The surface this binder covers is part helix, part strand and part loop, with aromatic and aliphatic side chains lying among a few charged ones. It belongs to a nuclear transport factor 2 family protein from Chromatiaceae, and the binder is a nanobody (VHH) of 125 residues.

The target sequence, which may be one domain of the protein: MSNHPLALVERYLDALQDHDYDRARHCLADRDFHYESPIGSYDSADEFVRFVALSGGILQRIERRHCFVDGDHVCHWLVLVTQLSEHLATAAVQWAQVRAGRIARIELLFDAHRYRLLFPENASDA

The starting nanobody: EVQLLESGGGEVQPGGSLRLSCAASGFTINNFMMSWYRQAPGKQREWVSTIVIGGGTDYAESVKGRFTISRDNAKNTLYLQMSSLRAEDTAVYYCAKARRFGLPPPNRPENYNYWGQGTLVTVKP

Computed backbone of the complex, before any changes:
Amino acid sequence: MSNHPLALVERYLDALQDHDYDRARHCLADRDFHYESPIGSYDSADEFVRFVALSGGILQRIERRHCFVDGDHVCHWLVLVTQLSEHLATAAVQWAQVRAGRIARIELLFDAHRYRLLFPENASDA
Amino acid sequence: EVQLLESGGGEVQPGGSLRLSCAASGFTINNFMMSWYRQAPGKQREWVSTIVIGGGTDYAESVKGRFTISRDNAKNTLYLQMSSLRAEDTAVYYCAKARRFGLPPPNRPENYNYWGQGTLVTVKP
Repeated sequence: MSNHPLALVERYLDALQDHDYDRARHCLADRDFHYESPIGSYDSADEFVRFVALSGGILQRIERRHCFVDGDHVCHWLVLVTQLSEHLATAAVQWAQVRAGRIARIELLFDAHRYRLLFPENASDA
Repeated sequence: EVQLLESGGGEVQPGGSLRLSCAASGFTINNFMMSWYRQAPGKQREWVSTIVIGGGTDYAESVKGRFTISRDNAKNTLYLQMSSLRAEDTAVYYCAKARRFGLPPPNRPENYNYWGQGTLVTVKP
């Protein structure tokens, strides 16, 4: 198993795209893990993988446009292709931090506005 | 206006079954993560089950194999089929709608912005 931060994050992304959540879990830190994105926030890798798998069929493809590596930090410019009521291709940036051969932090940024427009009953989200 | 109305509660013997319903209005139920929670007297609300966008389901360990969450999009209604009921299942059951599109941790009450008033389930000792 490669210890390079880029190779590790690429394995994680491949696992998500393949809906192989056991392999995705093996890429993530057992302790002090954090995930943040417009869809939610998790402090447990076990809970993150458990609950992301519930919607895994929505994700069709993760296209990698560019990647930058700075030590233990890996940033990807991605296109997330999802199938809901229609196909959506959403540009995203993922910042991952690797610690001791595992991904310890994931921050995924994308504009969720198009997803929210598909479900308009929440204009007043109180 | 978002509203959630639970029904189907009642008294049942141990080992019995009940089907809870949650009629939703003011939004399309299929577009959100929806959950059942329950609250026994003197206890905090406890996560029971979740159904997410796309149809995936999950359950608290204490009810896995005995409870089934489902929804009928045409009726805009969430269901909880409960079987093999036990005294410890006695509680007021609430349905809950997530705050926005997404998949936040379903077992955190703060991720839900609308709750029904609840329906009481009593399992005789």

Numbering is sequential along each chain and follows no antibody scheme. Every structure and every effect of a mutation described here comes from computation, and none has been measured in an experiment.

On the target, helices present E47, R50, F51, V52, L54, Y115 and R116, a strand presents Y42, and loops supply I39 and the stretch from F119 to N122. In the starting model, the nanobody's CDR1 loop meets that last stretch, CDR2 lies against R50 and L54, and CDR3 reaches from Y115 and F119 across I39 and Y42 to F51 and E47. Each mutant is made from, and compared with, the best design so far, which we call the current lead.

The first mutant carries N113->V in CDR3, and the modelled interface improves. Neither the asparagine nor the valine keeps a steady contact with the target, so the contacts do not explain the gain. Valine favors an extended backbone and might help to settle the base of the loop, but that is only an inference. This mutant becomes the current lead, and V113 is carried forward.

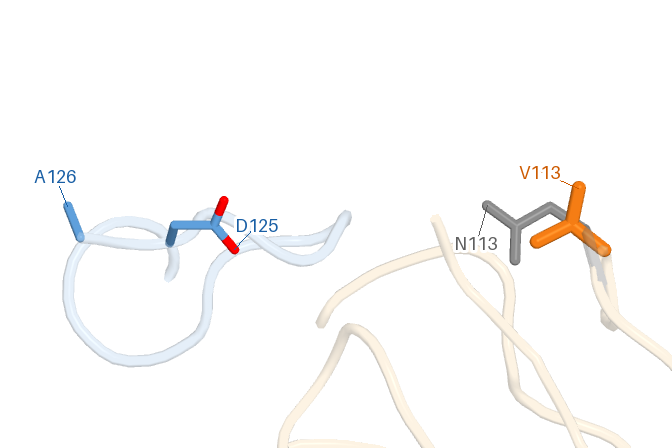
Binder N113->V with target D125 and A126, showing the old side chain in gray, the new one in orange and the target's residues in blue. These views use one predicted model apiece and draw its polar contacts as dashes; the text goes by what most predictions agree on, which may be fewer bonds.

With G26->I in CDR1, the modelled interface is essentially unchanged. The glycine forms a backbone-to-backbone hydrogen bond with target A123, whereas the isoleucine only grazes target N122 and A123. That bond appears to count for little, and the added side chain finds nothing substantial to rest on. The current lead keeps G26.

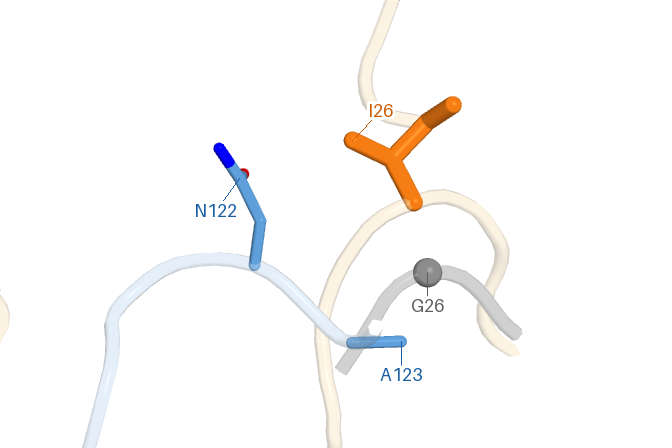
Binder G26->I, shown with target N122 and A123.

R100->N in CDR3 leaves the modelled interface about where it was. The arginine lies against target E121 but also brings its positive charge close to target R116. Asparagine removes that repulsion, yet only brushes target R116, F119 and E121, and binder L103 loses its contact with target V52. Relief and loss may roughly cancel, and R100 stays.

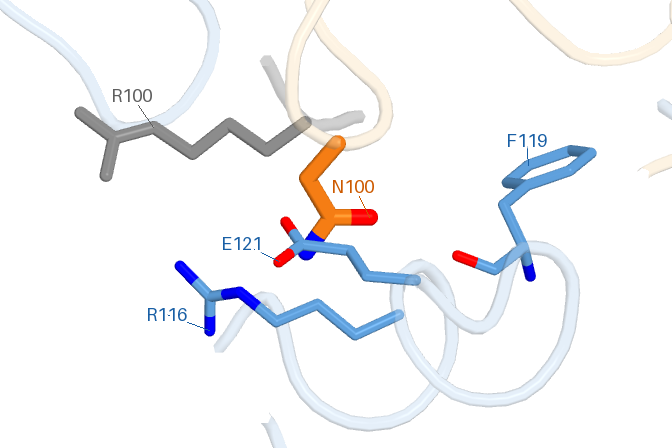
Binder R100->N alongside target R116, F119 and E121.

When CDR3 takes N107->G, the modelled interface deteriorates sharply. In the current lead, the asparagine rests against the ring of target F51. With glycine, the nanobody cannot be placed confidently on the target, so there are no new contacts to read. Glycine removes the side chain and loosens the backbone, and either could be responsible. The mutation is dropped.

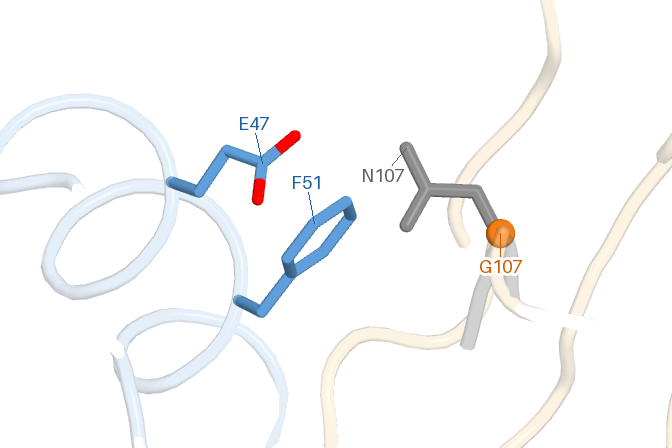
Binder N107->G laid onto the earlier design's pose, with target E47 and F51.

The next mutant has V52->Y in CDR2, and its modelled interface deteriorates greatly. Binder V52 makes a hydrophobic contact with target L54, while the tyrosine mutant yields no reliable arrangement of the two chains. A plausible reading is that the space against this helix suits a compact side chain and cannot take a large ring. Valine is retained.

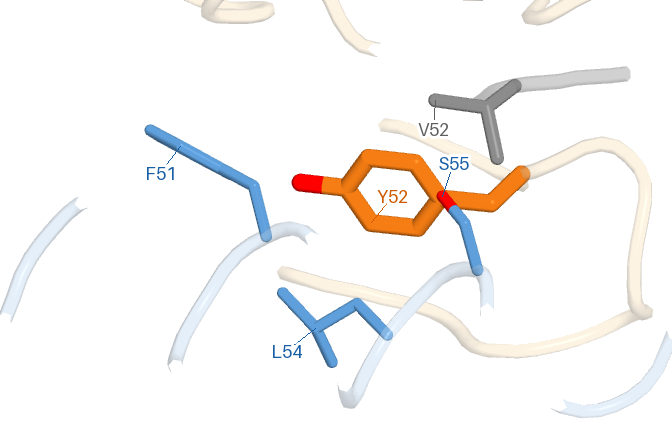
Binder V52->Y with target helix residues F51, L54 and S55.

Back in CDR3, N107->D makes the modelled interface deteriorate severely. The asparagine's contact with target F51 again gives way to an uncertain placement, although aspartate is nearly the same size. A negative charge may be unwelcome beside the aromatic ring and near target E47. Together with the glycine result, this suggests that the neutral amide itself matters, and N107 remains.

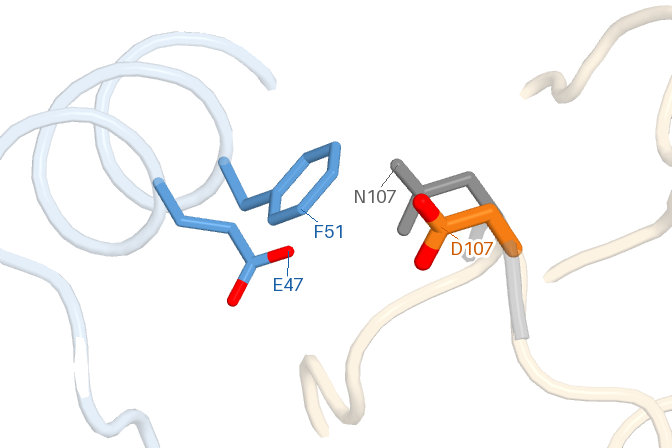
Binder N107->D, drawn with target E47 and F51.

With D58->L in CDR2, the modelled interface deteriorates by a wide margin. The aspartate forms a salt bridge with target R50 and also touches target L54. Leucine could in principle suit L54, but it cannot pair with arginine, and no dependable complex emerges. The charge pair probably helps to anchor CDR2, and the current lead keeps it.

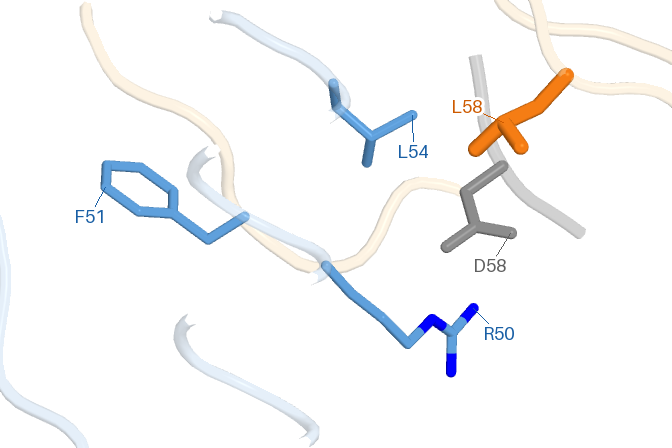
Binder D58->L beside target R50, F51 and L54.

P105->N in CDR3 brings a large deterioration of the modelled interface. The proline sits against target Y42, a common and favorable pairing of rings, whereas the asparagine mutant has no well-defined position on the target. Proline also restricts the backbone, so the mutation may cost both a contact and the shape of the loop. It is not kept.

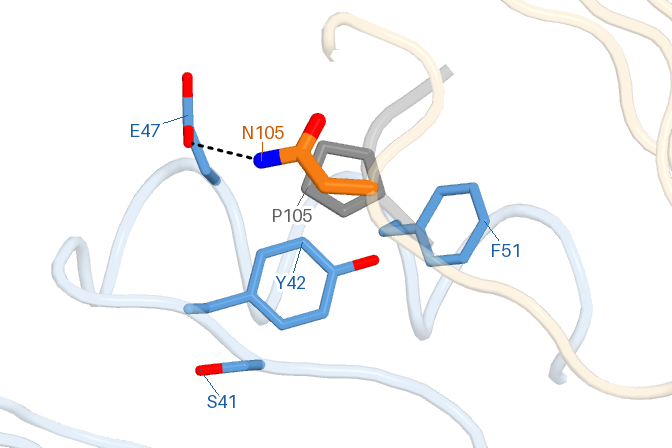
Binder P105->N with target S41, Y42, E47 and F51.

After F101->Y in CDR3, the modelled interface deteriorates strongly. The phenylalanine nestles against target Y115 and F119. The tyrosine instead contacts target A112 and R116, and binder L103 comes away from target V52. Only a hydroxyl has been added, which suggests that this largely nonpolar site cannot house a polar tip without displacing the ring. F101 stays.

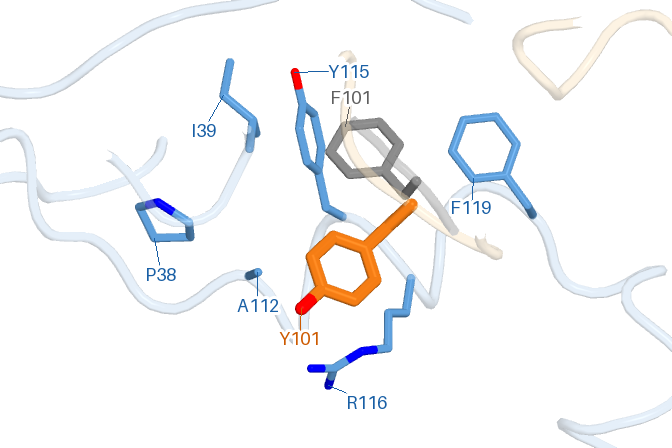
Binder F101->Y among target P38, I39, A112, Y115, R116 and F119.

One residue along, G102->E causes the modelled interface to deteriorate. Glycine and glutamate both make only glancing contact with target I39, so the contacts offer no clear explanation. The loop may need a backbone conformation that glycine adopts easily, or a charge may sit poorly in these nonpolar surroundings. The current lead is unchanged.

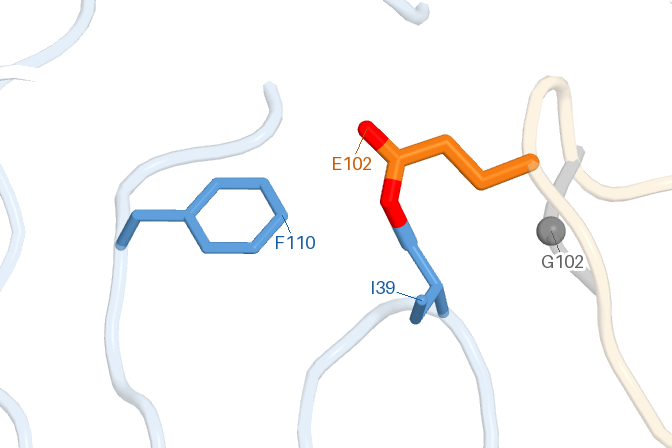
Binder G102->E, shown with target I39 and F110.

The modelled interface holds roughly steady under L103->F in CDR3. Both residues use their backbone to hydrogen-bond with the backbone of target I39 and with target Y42. The side chain changes partners, from target F51 and V52 for leucine to target I39, S55 and I58 for phenylalanine. With the backbone bonds preserved, one hydrophobic fit seems about as good as the other. The current lead keeps leucine.

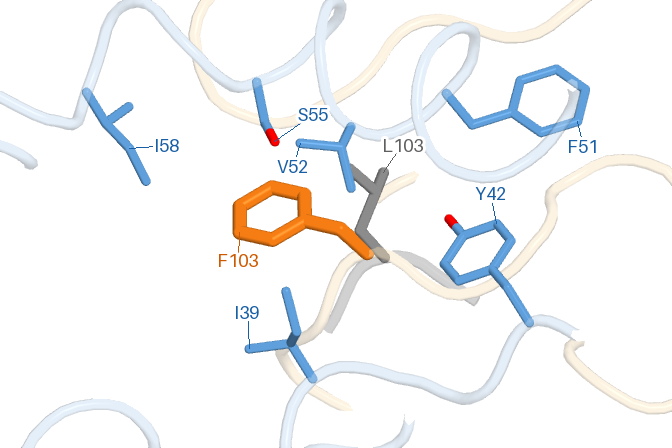
Binder L103->F among target I39, Y42, F51, V52, S55 and I58.

In the CDR3 mutant P106->S, the modelled interface deteriorates steeply. The proline lies on target F51, and with serine the prediction settles on no convincing complex. As at binder position 105, a rigid ring facing an aromatic residue has been exchanged for something polar and more flexible, probably harming both fit and loop geometry. P106 is retained.

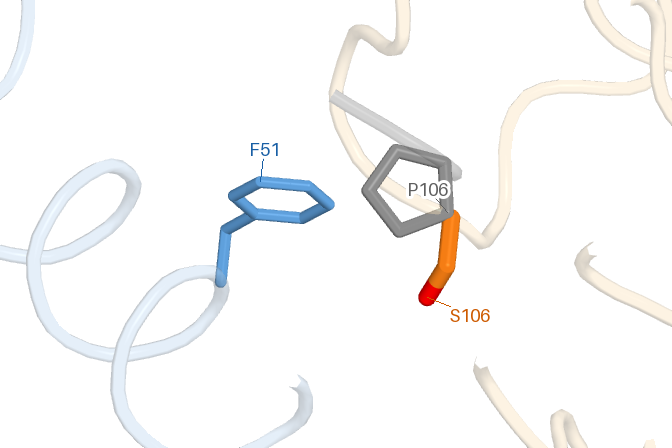
Binder P106->S next to target F51.

F27->Y in CDR1 makes no appreciable difference to the modelled interface. The phenylalanine has no lasting contact with the target. The tyrosine just reaches target N122, and binder F32 gains a contact with target F119, but these changes bring no clear benefit. An added hydroxyl is thus tolerated here, unlike at binder position 101, though the mutation is not carried forward.

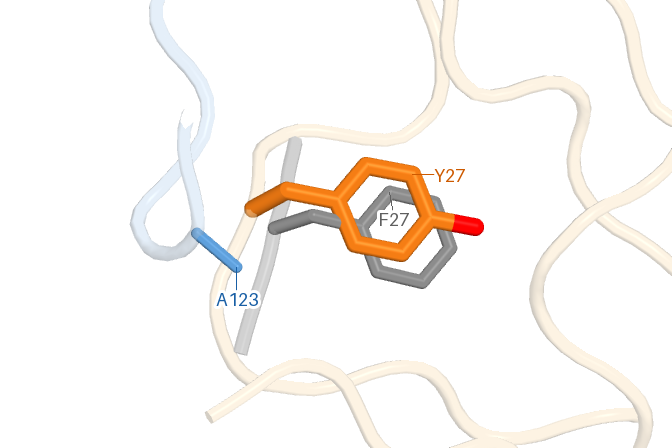
Binder F27->Y, drawn with target A123.

With P104->I in CDR3, the modelled interface deteriorates drastically. The proline only skims target I39, G40 and Y42, yet the isoleucine mutant cannot be positioned with any confidence. Such light contacts hardly account for so large a loss. More likely, the proline shapes the loop so that its neighbors meet the target, and it stays in the current lead.

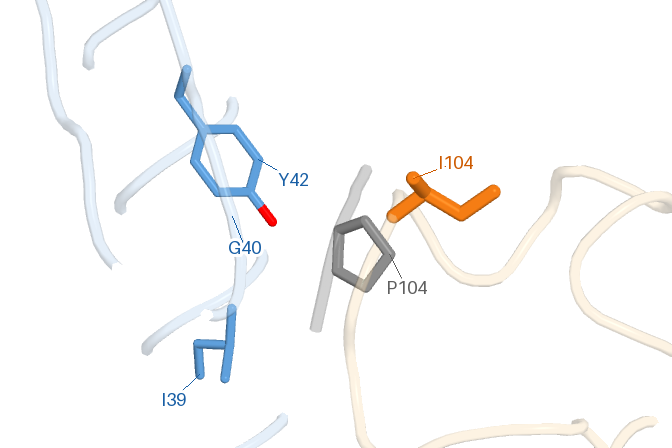
Binder P104->I alongside target I39, G40 and Y42.

G102->V, also in CDR3, makes the modelled interface deteriorate heavily. Glycine's slight contact with target I39 is little to lose, but with valine the whole placement becomes uncertain. Since a charged and a nonpolar side chain both do harm here, the likely need is for glycine's small size or backbone freedom. Valine, which branches close to the backbone, would be especially restrictive. G102 remains.

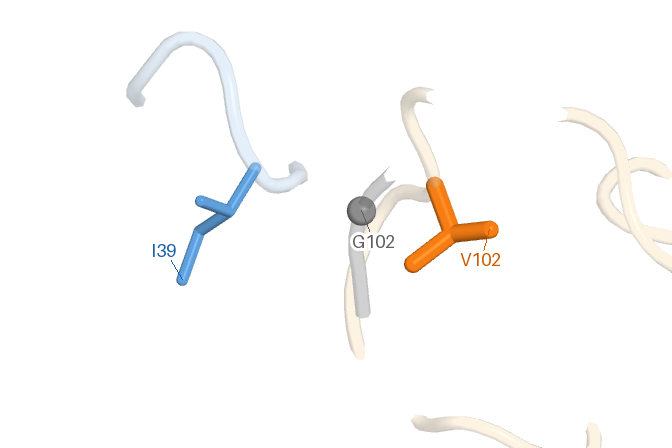
Binder G102->V laid onto the earlier design's pose, with target I39.

When CDR1 takes N31->G, the modelled interface improves. The asparagine rests on target F119, which the glycine scarcely reaches, but contacts appear elsewhere in the loop. Binder G26 forms a backbone-to-backbone hydrogen bond with target N122, binder F27 meets target E121, and binder F32 settles against target F119. Removing the side chain seems to let CDR1 fit more closely as a whole. This mutant, with both G31 and V113, becomes the current lead.

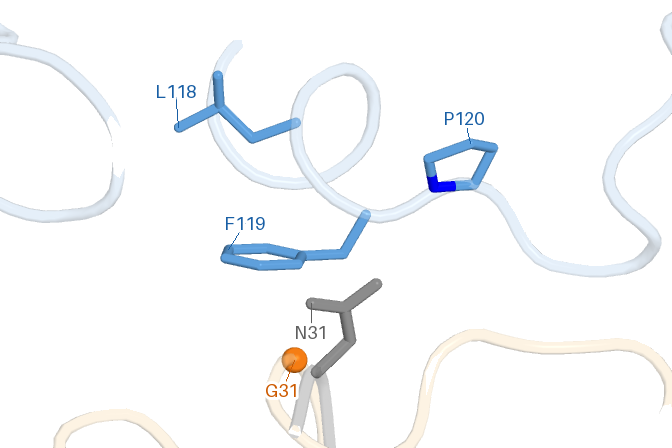
Binder N31->G with target L118, F119 and P120.

At the same position, G31->Y makes the modelled interface deteriorate. The tyrosine lies against target F119, where glycine makes only faint contact, but binder F101 loses its contact with target A112. A direct contact gained by one residue need not benefit the complex, perhaps because its bulk disturbs the fit nearby. Glycine is kept.

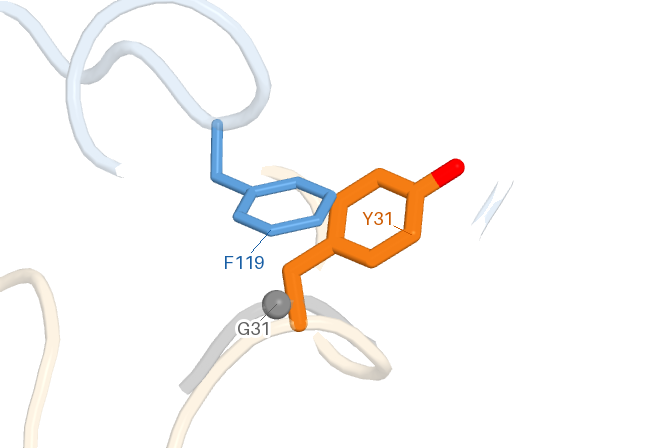
Binder G31->Y beside target F119.

With G31->F, the modelled interface likewise deteriorates. Phenylalanine also replaces glycine's faint contact with a fuller one on target F119, so tyrosine's hydroxyl is unlikely to be the main problem. Asparagine, tyrosine and phenylalanine all engage F119 and all fare worse than glycine, which suggests that room or flexibility is worth more here than the contact. G31 stays.

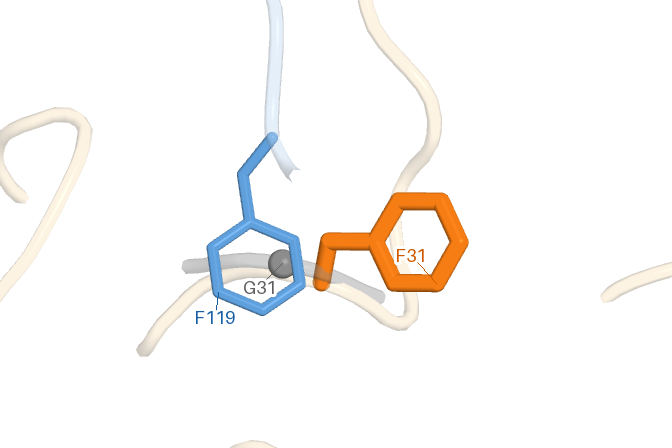
Binder G31->F, shown with target F119.

The best design overall is therefore N31->G/N113->V. Its modelled interface is greatly improved over the start, although the prediction of that interface is only moderately confident.

Its sequence: EVQLLESGGGEVQPGGSLRLSCAASGFTINGFMMSWYRQAPGKQREWVSTIVIGGGTDYAESVKGRFTISRDNAKNTLYLQMSSLRAEDTAVYYCAKARRFGLPPPNRPENYVYWGQGTLVTVKP

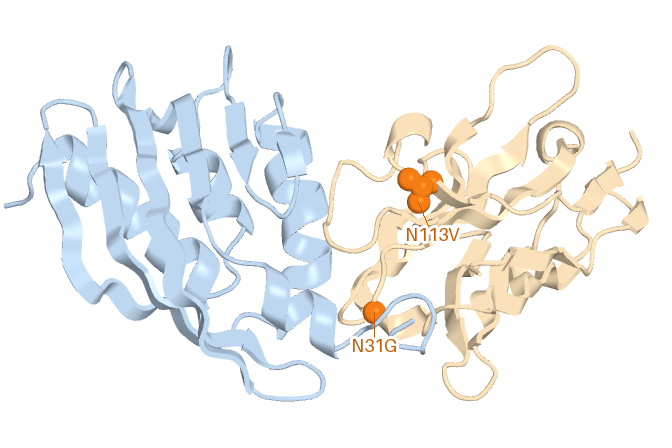
The whole final complex, with the target in pale blue, the binder in pale orange and the side chains that differ from the start (N31->G/N113->V) as orange spheres.

Against this target, the predictions favor a CDR3 that presents nonpolar side chains on a precisely shaped backbone. Binder position 101 is best served by phenylalanine, which in the final model contacts target I39, F110, A112 and Y115. Binder G102 and P104 appear to set the loop's shape, while position 103 accepts leucine or phenylalanine, with its backbone bonded to target I39 and Y42. Binder P105 covers target Y42, and binder P106 and the neutral N107 cover target F51. Salt bridges from binder K97 to target E121 and from binder R108 to target E47 also appear in the final model, though no mutant tests them.

Outside that stretch, the predictions favor a compact hydrophobic residue at binder position 52 against target L54 and S55, and an aspartate at binder position 58 paired with target R50. They prefer glycine at binder position 31, with its CDR1 neighbors engaging target F119, E121 and N122, and valine over asparagine at binder position 113, despite its lack of steady contact. The changes to avoid in the binder, by the same predictions, are replacing the CDR3 prolines, adding a side chain at 102, putting a hydroxyl on F101, using glycine or aspartate at 107, removing the charge at 58, and placing an aromatic ring at 31 or 52.